Mutational analysis of a minibinder against an SMI1/KNR4 family protein

The target was an SMI1/KNR4 family protein from Actinomycetes.

Target sequence: MTASPGDGAELVRAIFAGAVEAGLRAESVRGASDAEIDAMAEDQRARAVPAAAREVLRLIGTTHGLWLPGSSLGVDAVRGEAKNHAAATANAQNAELSDVDGALVLAAHGGYTYHVVDGAEADQDDPQVWLLTEDEPARVAWPSVSAWFKAITPDVERYRERLEIMRETGSDFLPPWAQDLVVGG

Starting binder sequence: MTEEKKLKVADEFLKEQLEILPKPLKGEKTDEEFMEEFDKMSLIEKVKYLNELEKETNKYGEENR

This is the structural model for those sequences.
Amino acid sequence: MTASPGDGAELVRAIFAGAVEAGLRAESVRGASDAEIDAMAEDQRARAVPAAAREVLRLIGTTHGLWLPGSSLGVDAVRGEAKNHAAATANAQNAELSDVDGALVLAAHGGYTYHVVDGAEADQDDPQVWLLTEDEPARVAWPSVSAWFKAITPDVERYRERLEIMRETGSDFLPPWAQDLVVGG
Amino acid sequence: MTEEKKLKVADEFLKEQLEILPKPLKGEKTDEEFMEEFDKMSLIEKVKYLNELEKETNKYGEENR
Repeated sequence: MTASPGDGAELVRAIFAGAVEAGLRAESVRGASDAEIDAMAEDQRARAVPAAAREVLRLIGTTHGLWLPGSSLGVDAVRGEAKNHAAATANAQNAELSDVDGALVLAAHGGYTYHVVDGAEADQDDPQVWLLTEDEPARVAWPSVSAWFKAITPDVERYRERLEIMRETGSDFLPPWAQDLVVGG
Repeated sequence: MTEEKKLKVADEFLKEQLEILPKPLKGEKTDEEFMEEFDKMSLIEKVKYLNELEKETNKYGEENR
């Protein structure tokens, strides 16, 4: 496969299609409109939205299902407040991002961990993604947004195996995400 | 699934969950220490542990928004 400008969105779509083919119920997620994505970016004061990140939000930006369950992701959850907390975290540890103020926060967890695109790189097609965690040095954890998306994409077969194990061990707990999988055999 | 495969699946879920576990919930314990303690558990114990850890992680996130 040969990459070219704009290929980040194609990689994201391919990753998503693979999850659906593996048995993710497509209706378990819901994308955001470009207007909603623009409003999120404006609220965060982000310099731009990388094409790959925009495609992620077009696919799961309103309801993210099994992508980082329990985390904040999407155009409603990750707004200016999440950005202010991420910026404070980056500044407190003197993180080596070139443009914290213009950064785009992709995901937040627990008020202590953020996945961020550096504002200086936000106009790229598929830029690297930083991991900001309280009390740990900031670092580039994924070489691209598409790699980040792939890394957080649920392994659907493993989720099905977990449900099988829960049933076999007599668990009365039915996790809410069980409905996000296509019943298959 | 064989029993060995079921235990491996449970181990893989713990590894994944530890990547997002809030630092206060880990305390001073390393991920390897979590895995060592988990390895001693029966399958039933592992399932209960994973369920509770997931609930705690989600609750912490909600309370710290």

All structures and binding outcomes described here were computed, not measured in experiments.

Relative to the starting design, Q17Y was predicted to strengthen the association with the target. Gln17, in the binder's first helix, had made no lasting contact, whereas Tyr17 lay against target Arg162 and hydrogen-bonded to it. A ring tipped with a hydroxyl suits both the flat face and the polar edge of arginine, which probably explained the gain. This variant became the running best.

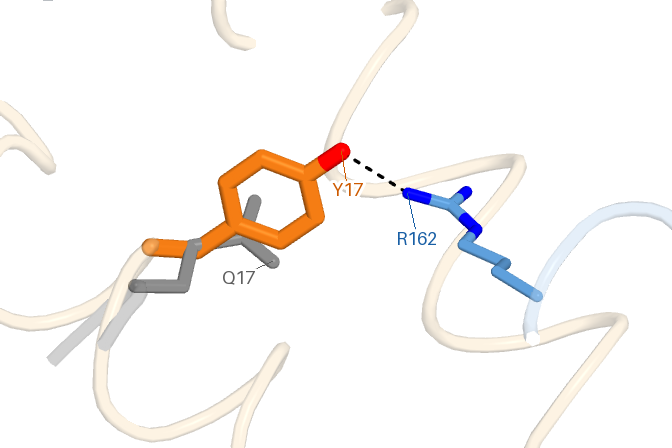
Q17Y beside target Arg162, with the old side chain in gray, the new one in orange and the target in blue. These views use one predicted model apiece and draw its polar contacts as dashes; a bond that most other predictions lack is treated as absent in the text.

Bearing the V47I substitution, the binder was predicted to bind with about the same strength. Val47, in the third helix, rested on target Met166, and the larger isoleucine also reached Ile165. Binder Pro22 lost contact with target Gly110, however, and the added hydrophobic surface brought no clear net benefit. Valine was retained.

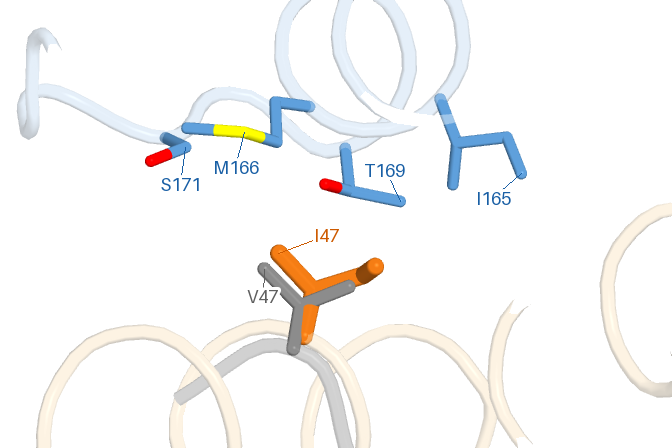
V47I with target Ile165, Met166, Thr169 and Ser171.

According to the model, V9Y, I20Q and V47N together likely diminished binding greatly. No reliable complex was obtained, so new contacts could not be assigned. Val9 had rested against target Glu161 and Ile165, Ile20 against His109, and Val47 against Met166. Crowding at position 9 or polar amides at the other sites may have been responsible. The variant was discarded.

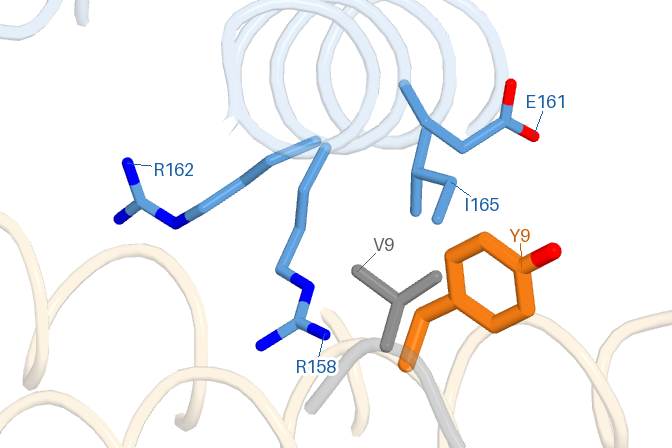
V9Y with target Arg158, Glu161, Arg162 and Ile165.

Within the binder, the K23I, L50D and Y60L changes left predicted affinity essentially unaltered. Loop residue 23 lost its contact with target Tyr112 and its salt bridge to Asp135. Asp50, like the leucine before it, only grazed target Arg162, and Leu60 brushed Gly70 and His109 where tyrosine had rested on Gly110. These contacts may have been dispensable, or offset by gains such as a hydrogen bond from binder Asn64 to the target Gly70 backbone. The mutations were not kept.

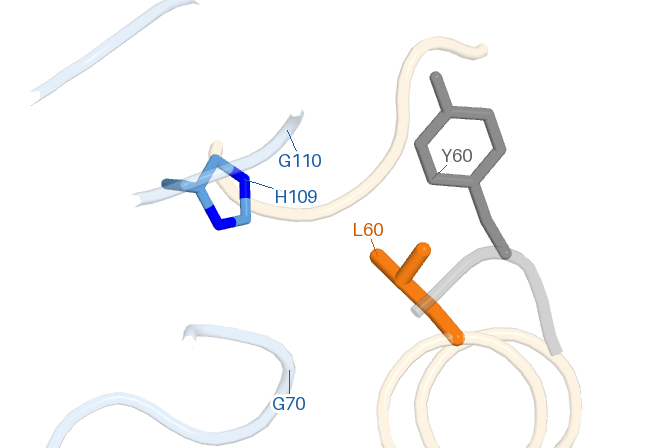
Y60L with target Gly70, His109 and Gly110.

Against a variant carrying K5I, K6W and L43I, the running best was predicted to remain by far the better binder. The variant could not be placed with confidence. Lys5 and Lys6 had formed salt bridges with target Glu161 and Glu168, respectively, while Leu43 had covered Ile165 and Thr169. Removing positive charge opposite these glutamates was a plausible cause, although the altered shape at position 43 could also have contributed.

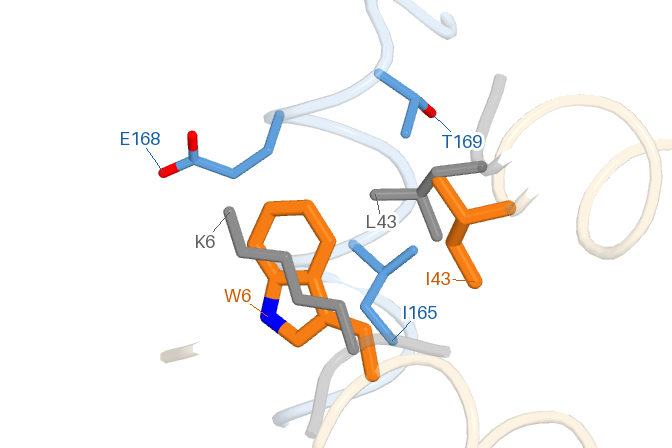
K6W and L43I with target Ile165, Glu168 and Thr169.

Relative to the running best, A10Y, K23L and N51D strengthened the modelled association. Ala10 had made no stable contact, but Tyr10 reached target Arg162 and Ile165 and hydrogen-bonded to the arginine, while Tyr17 lost its own bond there. Asp51 turned the asparagine's hydrogen bond with Arg162 into a salt bridge and preserved contacts with target Ser171 and Phe173. Leu23 still touched target Tyr112 but gave up the bridge to Asp135. Fuller enclosure of Arg162 probably helped, though no mutation was isolated. All three were carried forward.

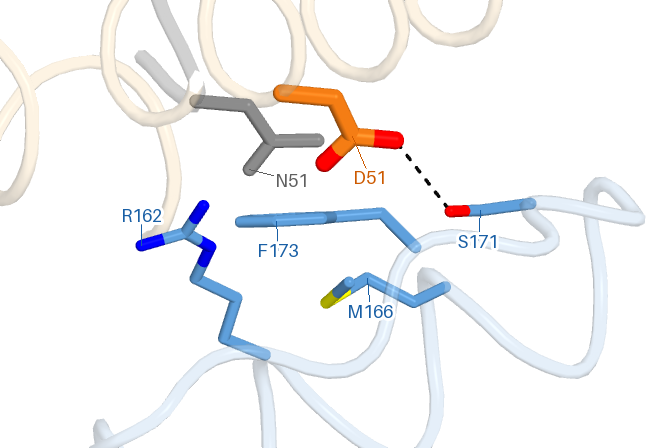
N51D with target Arg162, Met166, Ser171 and Phe173.

Bearing E12N, F13S and E19W, the binder was expected to bind much less strongly, and its position on the target was unresolved. Glu12 had contacted target Arg158, Phe13 had spanned Arg158, Tyr159 and Arg162, and Glu19 had only skimmed His109. Serine could hardly fill the space left by the ring, although the lost charges or the bulky tryptophan may also have mattered. The running best stood.

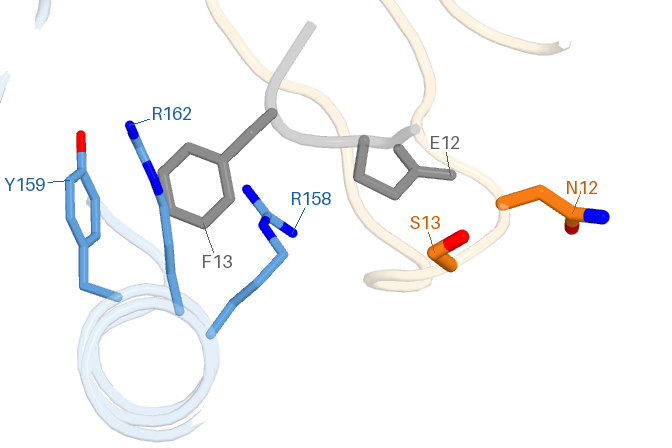
E12N and F13S, overlaid on the earlier design's pose, with target Arg158, Tyr159 and Arg162.

In the model, K59E likely had little or no effect on binding. Neither lysine nor glutamate at this third-helix position engaged the target consistently, which presumably made the charge reversal unimportant. Lysine was retained.

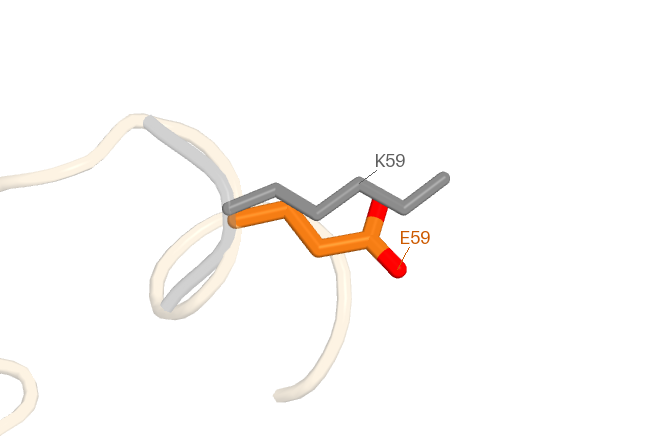
K59E, with no target residue near enough to be drawn.

The E19G, D31E and G61I changes increased the binder's predicted affinity. Where Glu19 had made only slight contact, Gly19 formed a backbone hydrogen bond with target His109, as did neighboring binder Ile20. Glycine's flexibility may have eased this approach at the end of the first helix. Ile61 added a hydrophobic contact with target Pro69 that glycine had lacked, while residue 31, in the second helix, remained uninvolved. Elsewhere, binder Glu12 paired with target Arg158 and binder Asn58 met target Pro176, although Tyr10 lost its hydrogen bond and Val47 left Met166. Credit could not be divided, and the whole set entered the running best.

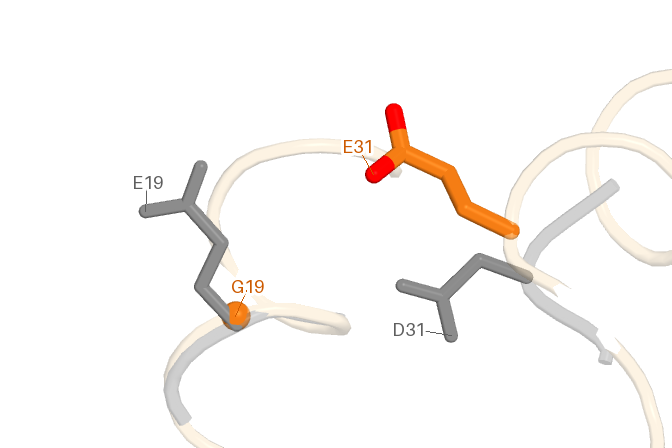
E19G and D31E, with no target residue near enough to be drawn.

With Y17F, G19I and D51K introduced, the variant was predicted to fall far short of the running best, and no dependable binding mode emerged. In the running best, Tyr17 hydrogen-bonded to target Arg162 and Asp51 formed a salt bridge with it. Phenylalanine lacked the hydroxyl, and lysine would be expected to repel the arginine. Isoleucine may also have hindered the backbone approach of residue 19 to target His109.

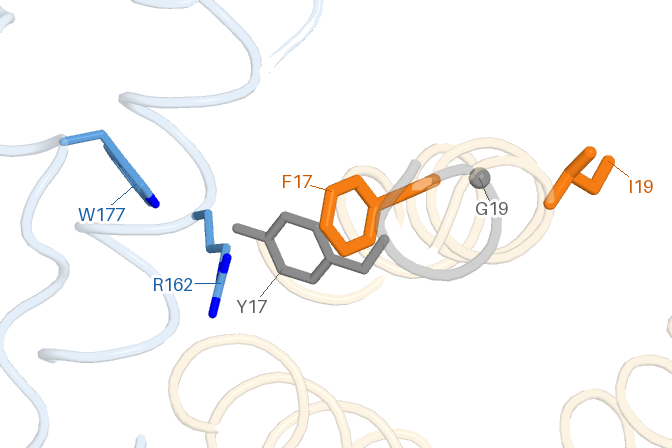
Y17F and G19I, overlaid on the earlier design's pose, with target Arg162 and Trp177.

Relative to the running best, L50F, E54K and N58D sharply weakened the predicted association, leaving the arrangement of the complex uncertain. Glu54 had formed a salt bridge with target Arg162, hydrogen-bonded to Trp177 and lain against Phe173 and Trp177. Leu50 had contacted Arg162, and Asn58 had contacted Pro176. Positive charge beside the arginine was again a likely, though unisolated, cause. The variant was set aside.

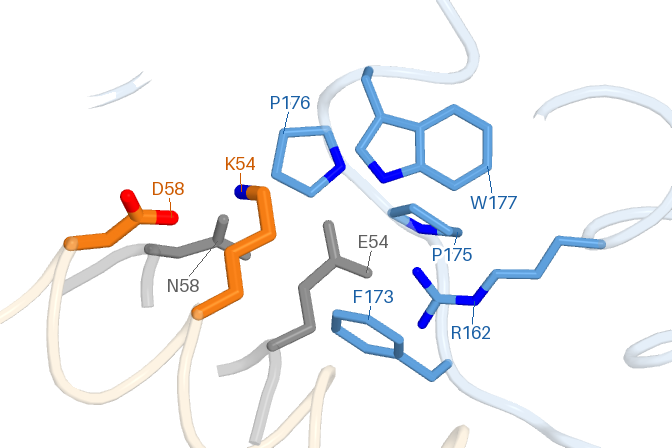
E54K and N58D, overlaid on the earlier design's pose, with target Arg162, Phe173, Pro175, Pro176 and Trp177.

Bearing F13Y, E16Q and Y60T, the binder was predicted to bind less strongly. Tyr13 gained a hydrogen bond to target Arg162 and still touched Tyr159, but no longer Arg158. Gln16 lost the glutamate's salt bridge to Arg158 and hydrogen bond to Tyr159, merely brushing target Ala151. Thr60 lacked even the tyrosine's marginal contacts. Binder Glu12 also lost its close contact with Arg158, and binder Ile20 shifted from target Pro69 and His109 to His115 and Ile152. A looser hold on Arg158 may have outweighed the new contacts, and the mutations were dropped.

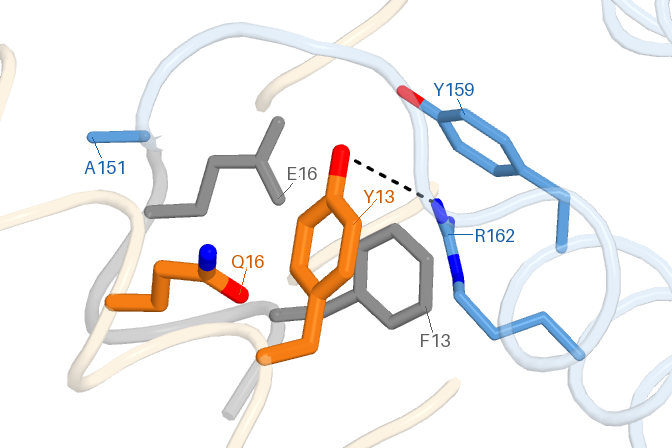
F13Y and E16Q, with the previous binder overlaid on the new pose, beside target Ala151, Tyr159 and Arg162.

The model indicated that E12A, L43F and E54Q likely reduced binding severely, and it offered no trustworthy complex. The mutations removed the charges pairing Glu12 with target Arg158 and Glu54 with Arg162, and put a larger ring where Leu43 had fitted against Ile165 and Thr169. Either lost attraction or crowding could have accounted for the result. None was adopted.

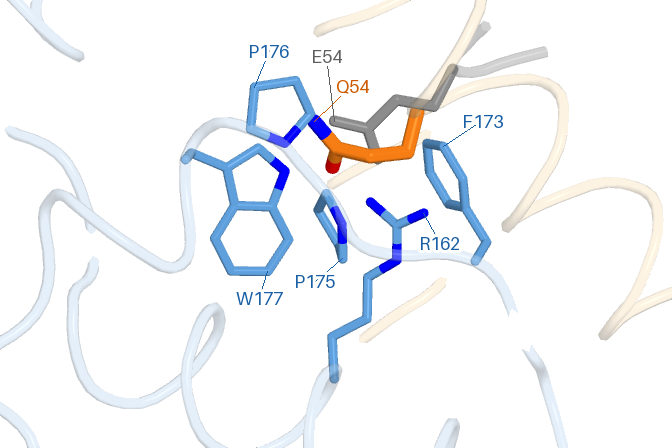
E54Q, overlaid on the earlier design's pose, with target Arg162, Phe173, Pro175, Pro176 and Trp177.

Within the binder, E16R, I20L and E54Q greatly decreased predicted affinity, and the docking was again unreliable. Arg16 put positive charge where glutamate had paired with target Arg158, and Gln54 could not form a salt bridge with Arg162. Leucine also reshaped the side chain that had rested on target Pro69. Disrupted charge pairing seemed the likeliest explanation, and the running best was unchanged.

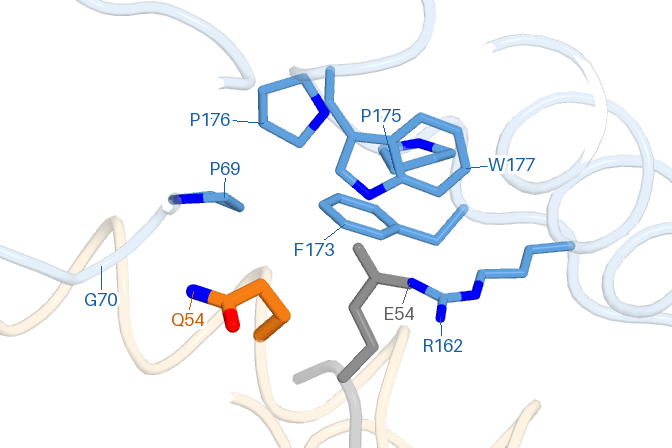
E54Q with target Pro69, Gly70, Arg162, Phe173, Pro175, Pro176 and Trp177.

Compared with a variant carrying Y10M, F13E and V47H, the running best was expected to be the far stronger binder. The variant yielded no credible placement. It lacked the rings of Tyr10 and Phe13, both of which had flanked target Arg162, and had a larger, polar residue where Val47 had met Thr169. Glutamate at position 13, despite the nearby arginines, apparently did not compensate.

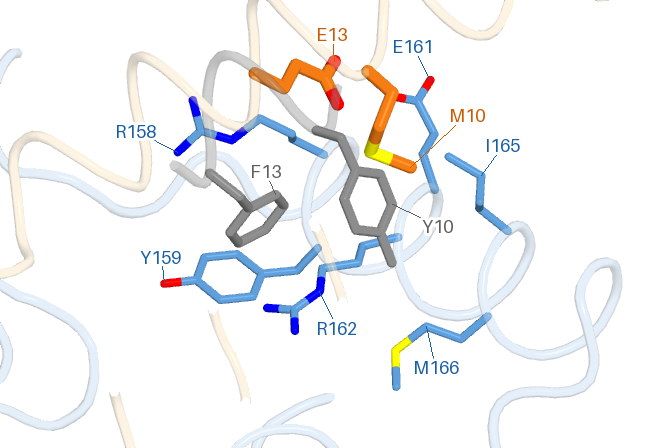
F13E and Y10M, overlaid on the earlier design's pose, with target Arg158, Tyr159, Glu161, Arg162, Ile165 and Met166.

The best design overall carried A10Y, Q17Y, E19G, K23L, D31E, N51D and G61I. It was predicted to bind far better than the starting design, with a confidently modelled interface.

Final binder sequence: MTEEKKLKVYDEFLKEYLGILPLPLKGEKTEEEFMEEFDKMSLIEKVKYLDELEKETNKYIEENR

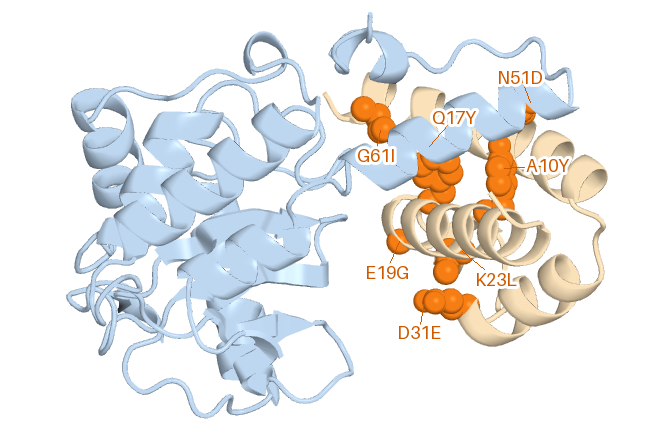
The final complex, with the target in pale blue, the binder in pale orange and side chains differing from the start as orange spheres.

The predictions favored a binder that surrounded target Arg162 with aromatic rings at positions 10, 13 and 17 and acidic side chains at 51 and 54, the acids also reaching Ser171, Phe173 and Trp177. Of these choices, only Tyr17 was tested alone. Charge complementarity extended along the same target helix, with binder glutamates at 12 and 16 facing Arg158 and lysines at 5 and 6 facing Glu161 and Glu168. Aliphatic residues at binder positions 9, 43, 44 and 47 suited the patch around target Ile165 and Thr169. At the edge, the preferred design used the backbone of Gly19 and Ile20 to bind target His109, and Ile20 and Ile61 to cover Pro69. On the evidence of combined mutations, the predictions disfavored neutralizing or reversing the paired charges, removing the ring at 13, and placing bulky aromatic or polar residues on the aliphatic patch.